# A nanobody against a Roseateles DUF2917 protein

The surface this nanobody covered on its target, a DUF2917 domain-containing protein from Roseateles, was largely nonpolar. Strands supplied aromatic and aliphatic side chains, while adjoining loops added another aromatic ring and a little charge. All structures and binding outcomes here came from computation, not experiment.

Target sequence: MDSTITRTEITALPGSQRQQLELPASAASQLLKLRPGQRLLVQVSQGCLWLTRDGHLDDIFLPRGAQLQLQQAGNYRLGAFGPADAAVITSAL

Starting nanobody: QVQLQESGGGLVQAGGSLRLSCAASGSDLSSFMATWYRQAPGKQREWVATMAKDSTGRYASSVEGRFTLSRDNAKNTVYLQMNSLKPEDTAVYYCNLTTYSGEYWGQGTQVTVSS

Predicted complex (target, then binder):
Amino acid sequence: MDSTITRTEITALPGSQRQQLELPASAASQLLKLRPGQRLLVQVSQGCLWLTRDGHLDDIFLPRGAQLQLQQAGNYRLGAFGPADAAVITSAL
Amino acid sequence: QVQLQESGGGLVQAGGSLRLSCAASGSDLSSFMATWYRQAPGKQREWVATMAKDSTGRYASSVEGRFTLSRDNAKNTVYLQMNSLKPEDTAVYYCNLTTYSGEYWGQGTQVTVSS
């Protein structure tokens, strides 16, 4: 029911196939929620990714072709860094 | 405008080491993301290593433990230390700098690792 914040929210689900996320340079970050026990591979297919986890100070930047495994539960914010649109592929592990 | 100059490539025997440099002019490295890519003949360009302003390096699995990024902000230069080189590391290495508003590439430097 309840209305959410205006940002797009994506939840990593167990058993999910790959998802492609488009991250326009002009748009707000997208929210990705990782539940306890879930692991997710994030692969940057276009542009550069900016990624942060709520409650932590460090931002992560990944260029096209880079990947990162997310293993800690939490809310992650993903956006484009730089002038180009970004895209990522997320895969359940 | 930003200009990049890579250097430090060359011919080296397997097991050897090289240090690549990417020197930037026209902008401050501390405000952007420096990335090394490489391209071997007949292959697509692949990501090797990235350092953002927080100086934390991230590496492709094929080079992790052998390659190390470092930065000298006074010289506006990022370094890629390549140890335990293997013939499969043979490629043209490219430096890429990405800022909020721009993306810049060097011309590349050849690394050749003989067996």

Residues are numbered sequentially along each chain, not by an antibody scheme. Every mutation was in the binder, and each trial was built on and compared with the current lead, initially the starting nanobody.

At the outset, the binder's Met33 lay against the target's Cys48, Phe61, Leu62, Pro63 and Phe81. Framework residues also took part: Trp47 covered the target's Pro63, Gly65 and Ala66, and Tyr37 hydrogen-bonded to the backbone of its Arg64.

## The two prolines, Pro63 and Pro83

Trial 1, T50I+T99F, replaced a CDR2 threonine resting on the target's Pro63 and a CDR3 threonine that grazed its Phe81, Gly82 and Pro83. The predicted binding outlook was negative. No reliable bound arrangement emerged, and either larger side chain may have crowded the interface.

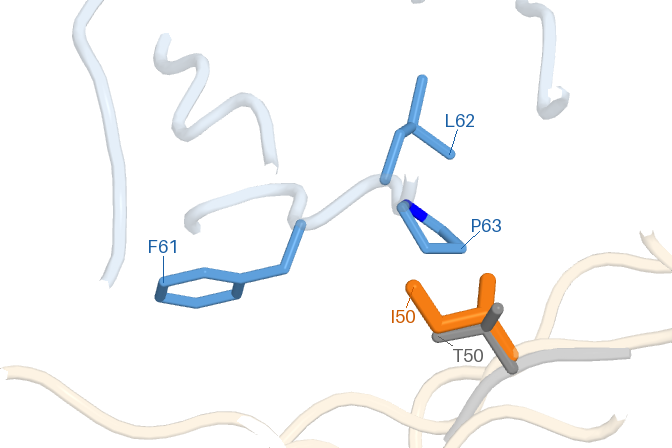
T50I, overlaid on the earlier pose near Phe61, Leu62 and Pro63, with the old side chain gray, the new one orange and target residues blue. In every panel, a dashed line is a polar contact in that particular model; some don't hold up in repeat predictions, and the text doesn't count them.

Trial 2, T99K+G102W, changed Thr99 again, along with a glycine that skimmed the target's Pro83. Carrying both, the nanobody was predicted to bind more weakly than the current lead. Its placement became uncertain, perhaps because tryptophan lacks the compactness and backbone freedom of glycine.

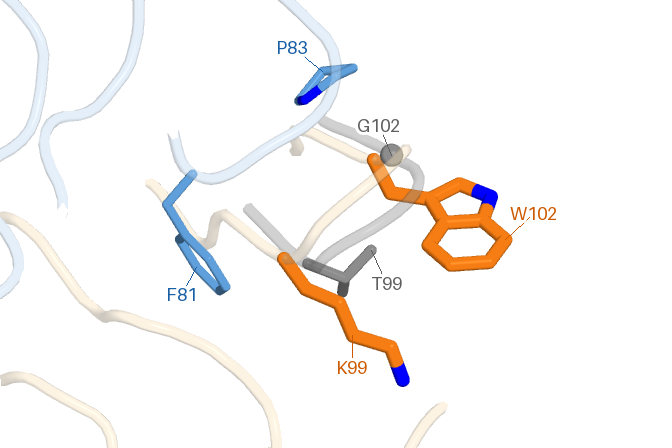
T99K+G102W beside the target's Phe81 and Pro83.

Trial 3, T99I+E103I, put isoleucines in place of Thr99 and of Glu103, which also lay at the fringe of the target's Pro83. With these applied, contact was expected to weaken. The complex could not be modelled with confidence. Nonpolar side chains may have had little to bury against at this edge.

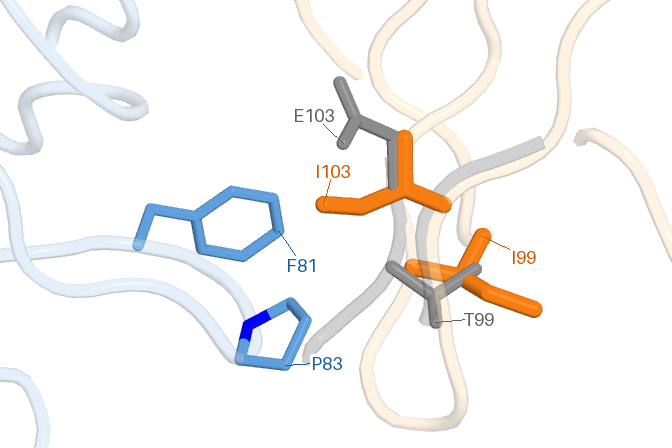
T99I+E103I, overlaid on the earlier pose near the target's Phe81 and Pro83.

Trial 4, T99E+S101A, altered Thr99 and a serine that brushed the target's Pro83. The variant showed essentially no change in computed affinity, and the lead stood. Both new residues kept the same glancing contacts, suggesting that they remained mostly in solvent.

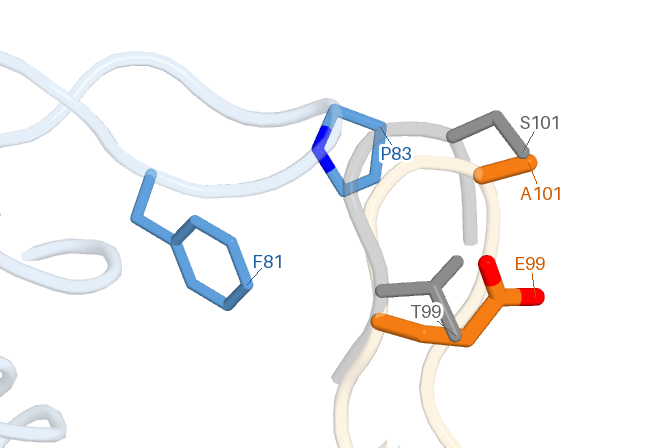
T99E+S101A beside the target's Phe81 and Pro83.

Trial 5, T35S+T50A, trimmed two threonines that met the target's Pro63. The predicted outlook was neutral, and neither mutation was kept. Both smaller residues still reached the proline, which apparently needed little bulk from them. The binder's Tyr37 also settled against the target's Arg64, and its Glu103 formed a salt bridge with that arginine, without a net benefit.

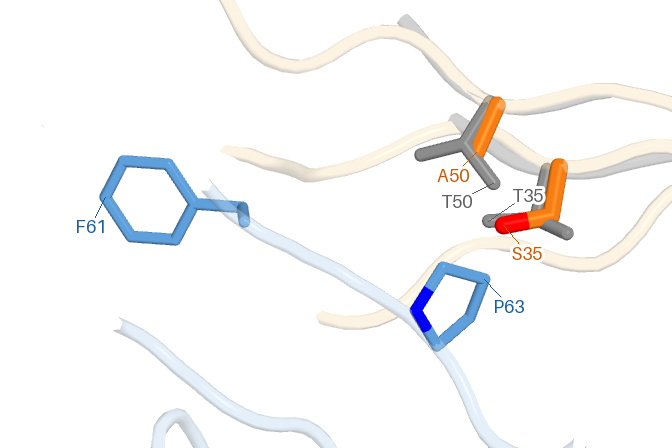
T35S+T50A near the target's Phe61 and Pro63.

## The Ile60 strand and the Cys48 patch

Trial 6, R58L+E103S, removed an arginine lying along the target's Ile60 and the glutamate near its Pro83. The resulting nanobody was probably a weaker binder, by prediction. It had no dependable pose, so the two losses of charge and reach could not be told apart.

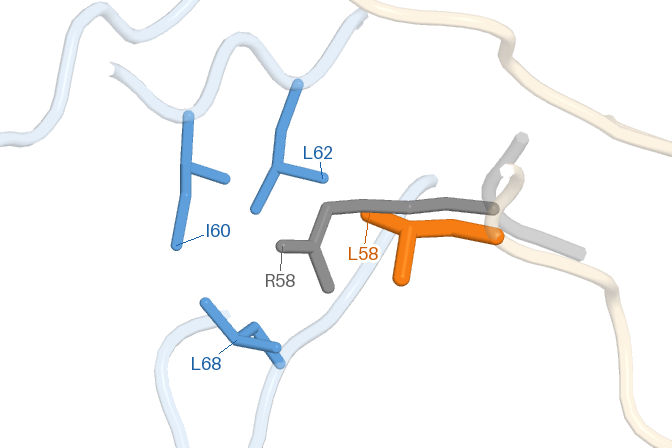
R58L near the target's Ile60, Leu62 and Leu68.

Trial 7, D54L+T98L, replaced an aspartate just touching the target's Asp59 and a threonine set against its Cys48 and Phe81. Contact was predicted to strengthen, and the variant became the current lead.

The binder's Leu98 sat on Cys48, while Leu54 made no lasting contact. Elsewhere, its Arg58 reached the target's Leu62, its Glu103 paired with the target's Arg64, and its Met33 left Phe81. Leucine may have suited the nonpolar cysteine better than threonine, or removing an acid near Asp59 may have eased repulsion. The trial did not separate these effects.

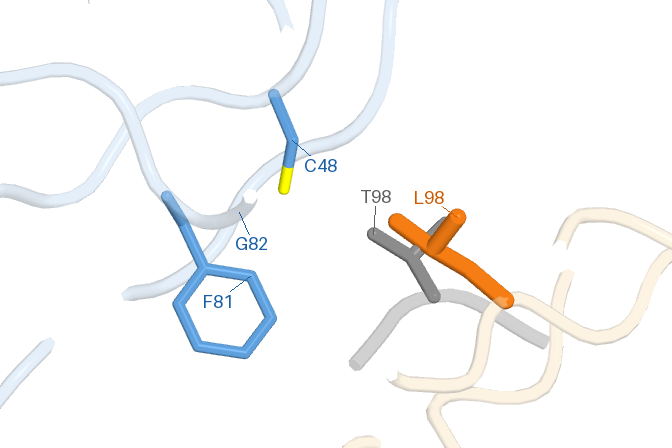
T98L near the target's Cys48, Phe81 and Gly82.

## Phe81, Arg64 and their surroundings

Trial 8, T35D+Y100L, changed the threonine on the target's Pro63 and a tyrosine that, in the current lead, leaned on its Phe81. The predicted outlook was strongly negative, with no trustworthy pose. Burying a carboxylate against proline would be costly, and leucine also gave up an aromatic contact.

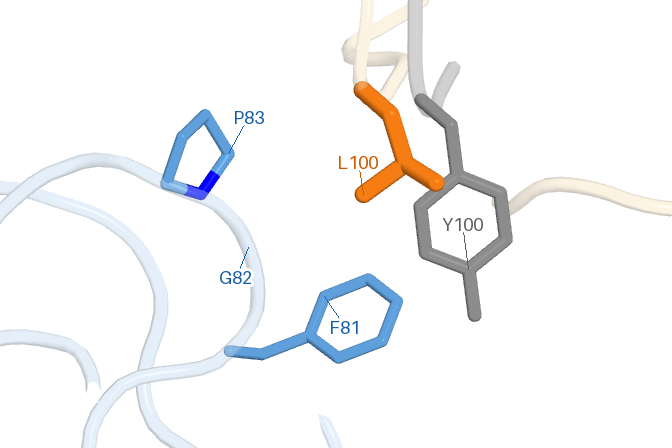
Y100L, overlaid on the earlier pose near the target's Phe81, Gly82 and Pro83.

Trial 9, Y100F+E103S, removed the hydroxyl from that tyrosine and the acid paired with the target's Arg64. Carrying these, the nanobody was expected to bind far more weakly. It could not be placed reliably even with the ring retained. The missing salt bridge was a plausible cause, although the hydroxyl could also have mattered.

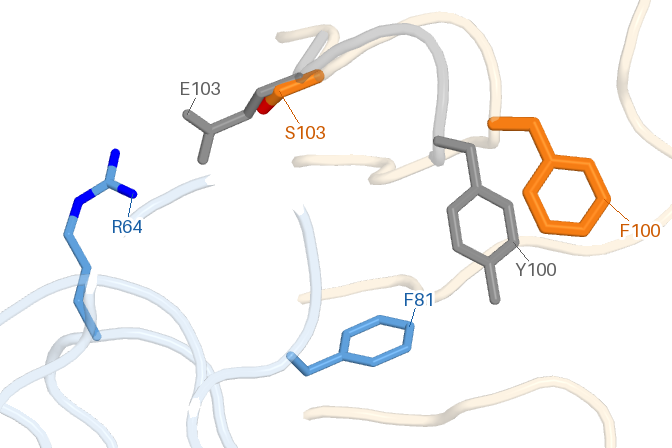
Y100F+E103S, overlaid on the earlier pose near the target's Arg64 and Phe81.

Trial 10, Y100V+E103Q, addressed the same partners of the target's Phe81 and Arg64. Modelled contact weakened sharply, leaving no settled arrangement. Glutamine has roughly the shape of glutamate but no charge, and valine lacks the reach of a ring, so both interactions may have suffered.

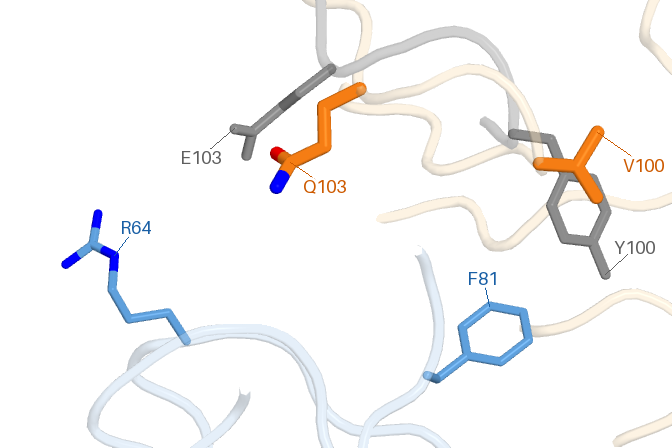
Y100V+E103Q beside the target's Arg64 and Phe81.

Trial 11, R58Q+L98K, replaced the arginine spanning the target's Ile60 and Leu62 and the leucine on its Cys48. The variant showed a large loss in predicted affinity, and its pose was unresolved. Lysine probably brought charge into a nonpolar patch, while glutamine offered a shorter hydrocarbon stem than arginine.

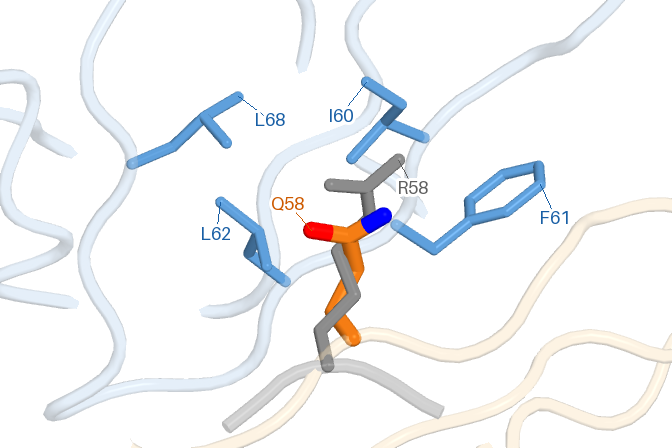
R58Q near the target's Ile60, Phe61, Leu62 and Leu68.

## The aromatic face around Phe61

Trial 12, A52M+K53Q, changed an alanine on the target's Phe61 and a lysine with no stable contact. The predicted outlook was positive, and both mutations entered the current lead. The binder's Met52 touched both Phe61 and Phe81, whereas Gln53 stayed clear of the target. A flexible, nonpolar chain linking two rings was the likelier explanation, though it was not tested alone.

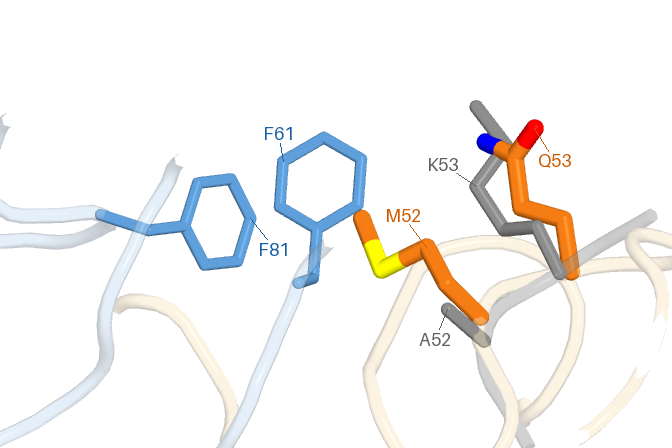
A52M+K53Q beside the target's Phe61 and Phe81.

Trial 13, R58L+Y100P, replaced the arginine on the target's Ile60 and Leu62 and the tyrosine, which now rested on its Gly82. This nanobody was predicted to be a weaker binder than the lead. Leu58 kept Leu62 but lost Ile60, and Pro100 made no consistent contact. Both side chains were probably too short to cover the same surface.

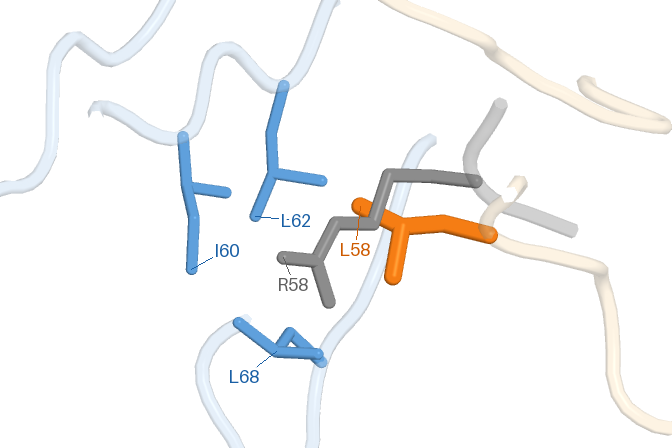
R58L near the target's Ile60, Leu62 and Leu68.

Trial 14, M33L+Y100W, changed the methionine then covering the target's Cys48, Phe61 and Pro63, together with the tyrosine on its Gly82. Contact was expected to strengthen, and this variant took over as the current lead.

The binder's Leu33 kept Phe61 and Pro63 but released Cys48. Its Trp100 met the target's Trp50 and Phe81, and its Leu98 also reached Phe81. The broad indole plausibly completed an aromatic cluster beyond the reach of the smaller residues tried there, although Leu33 may have contributed.

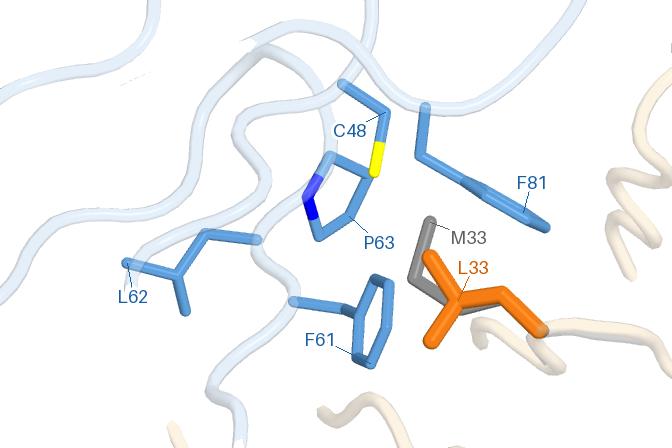
M33L near the target's Cys48, Phe61, Leu62, Pro63 and Phe81.

## The rim along Phe81 and Pro83

Trial 15, S101M+G102W, enlarged two residues that brushed the target's Pro83. Computed affinity fell. Both new side chains still only skimmed the proline, and the binder's Leu33 lost the target's Pro63. The added bulk apparently found no pocket and may have shifted the binder.

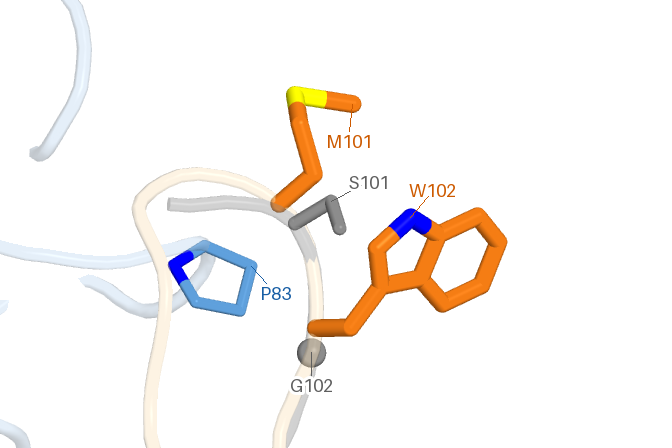
S101M+G102W beside the target's Pro83.

Trial 16, G57T+T99S, altered a glycine with no regular target contact and the threonine grazing the target's Phe81, Gly82 and Pro83. The predicted outlook was negative. Thr57 stayed off the target, and Ser99 remained peripheral. However, the binder's Leu33 traded Pro63 for Phe81, and its Met52 traded Phe81 for Ile60. The mutated residues' own contacts did not explain the loss, which may have reflected this rearrangement.

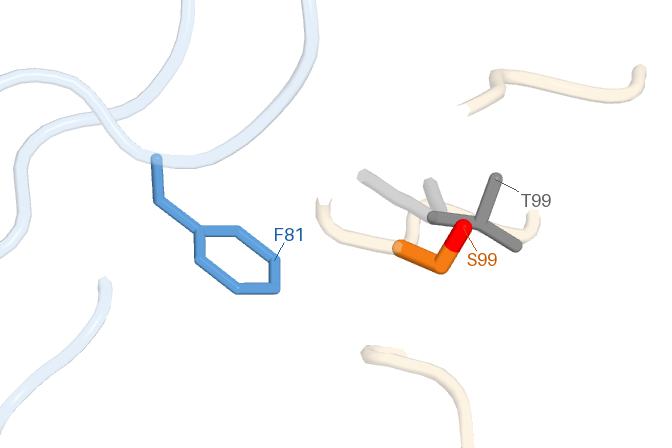
T99S beside the target's Phe81.

## The interface as a whole

The best design was that of trial 14, carrying M33L+A52M+K53Q+D54L+T98L+Y100W. It was predicted to bind far better than the starting nanobody, with a confidently modelled interface.

Final nanobody: QVQLQESGGGLVQAGGSLRLSCAASGSDLSSFLATWYRQAPGKQREWVATMMQLSTGRYASSVEGRFTLSRDNAKNTVYLQMNSLKPEDTAVYYCNLLTWSGEYWGQGTQVTVSS

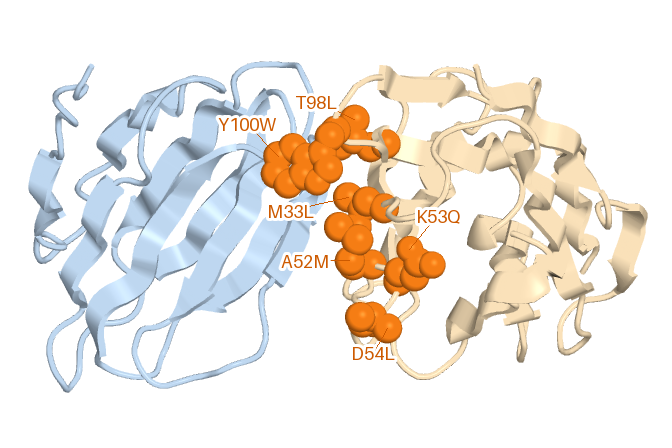
The whole final complex, with the target pale blue, the binder pale orange and side chains differing from the start as orange spheres.

The predictions favored nonpolar coverage of the target's central patch: binder Leu33 on Phe61 and Pro63, Met52 across Phe61 and Phe81, Leu98 on Cys48 and Phe81, and a large aromatic, Trp100, on Trp50 and Phe81. Small, uncharged residues at binder positions 35 and 50 suited the target's Pro63.

Around this core, they favored keeping the binder's long Arg58 along Ile60 and its acidic Glu103 opposite Arg64. Its Tyr37, bonded to the Arg64 backbone, and Trp47, over Gly65 and Ala66, were retained but never varied.

The predictions disfavored variants with charge at binder positions 35 or 98, a smaller residue at 58 or 100, no acid at 103, or hydrophobic bulk at 50, 99, 101 or 102. Because mutations came in pairs, each of these single-position preferences remains an inference.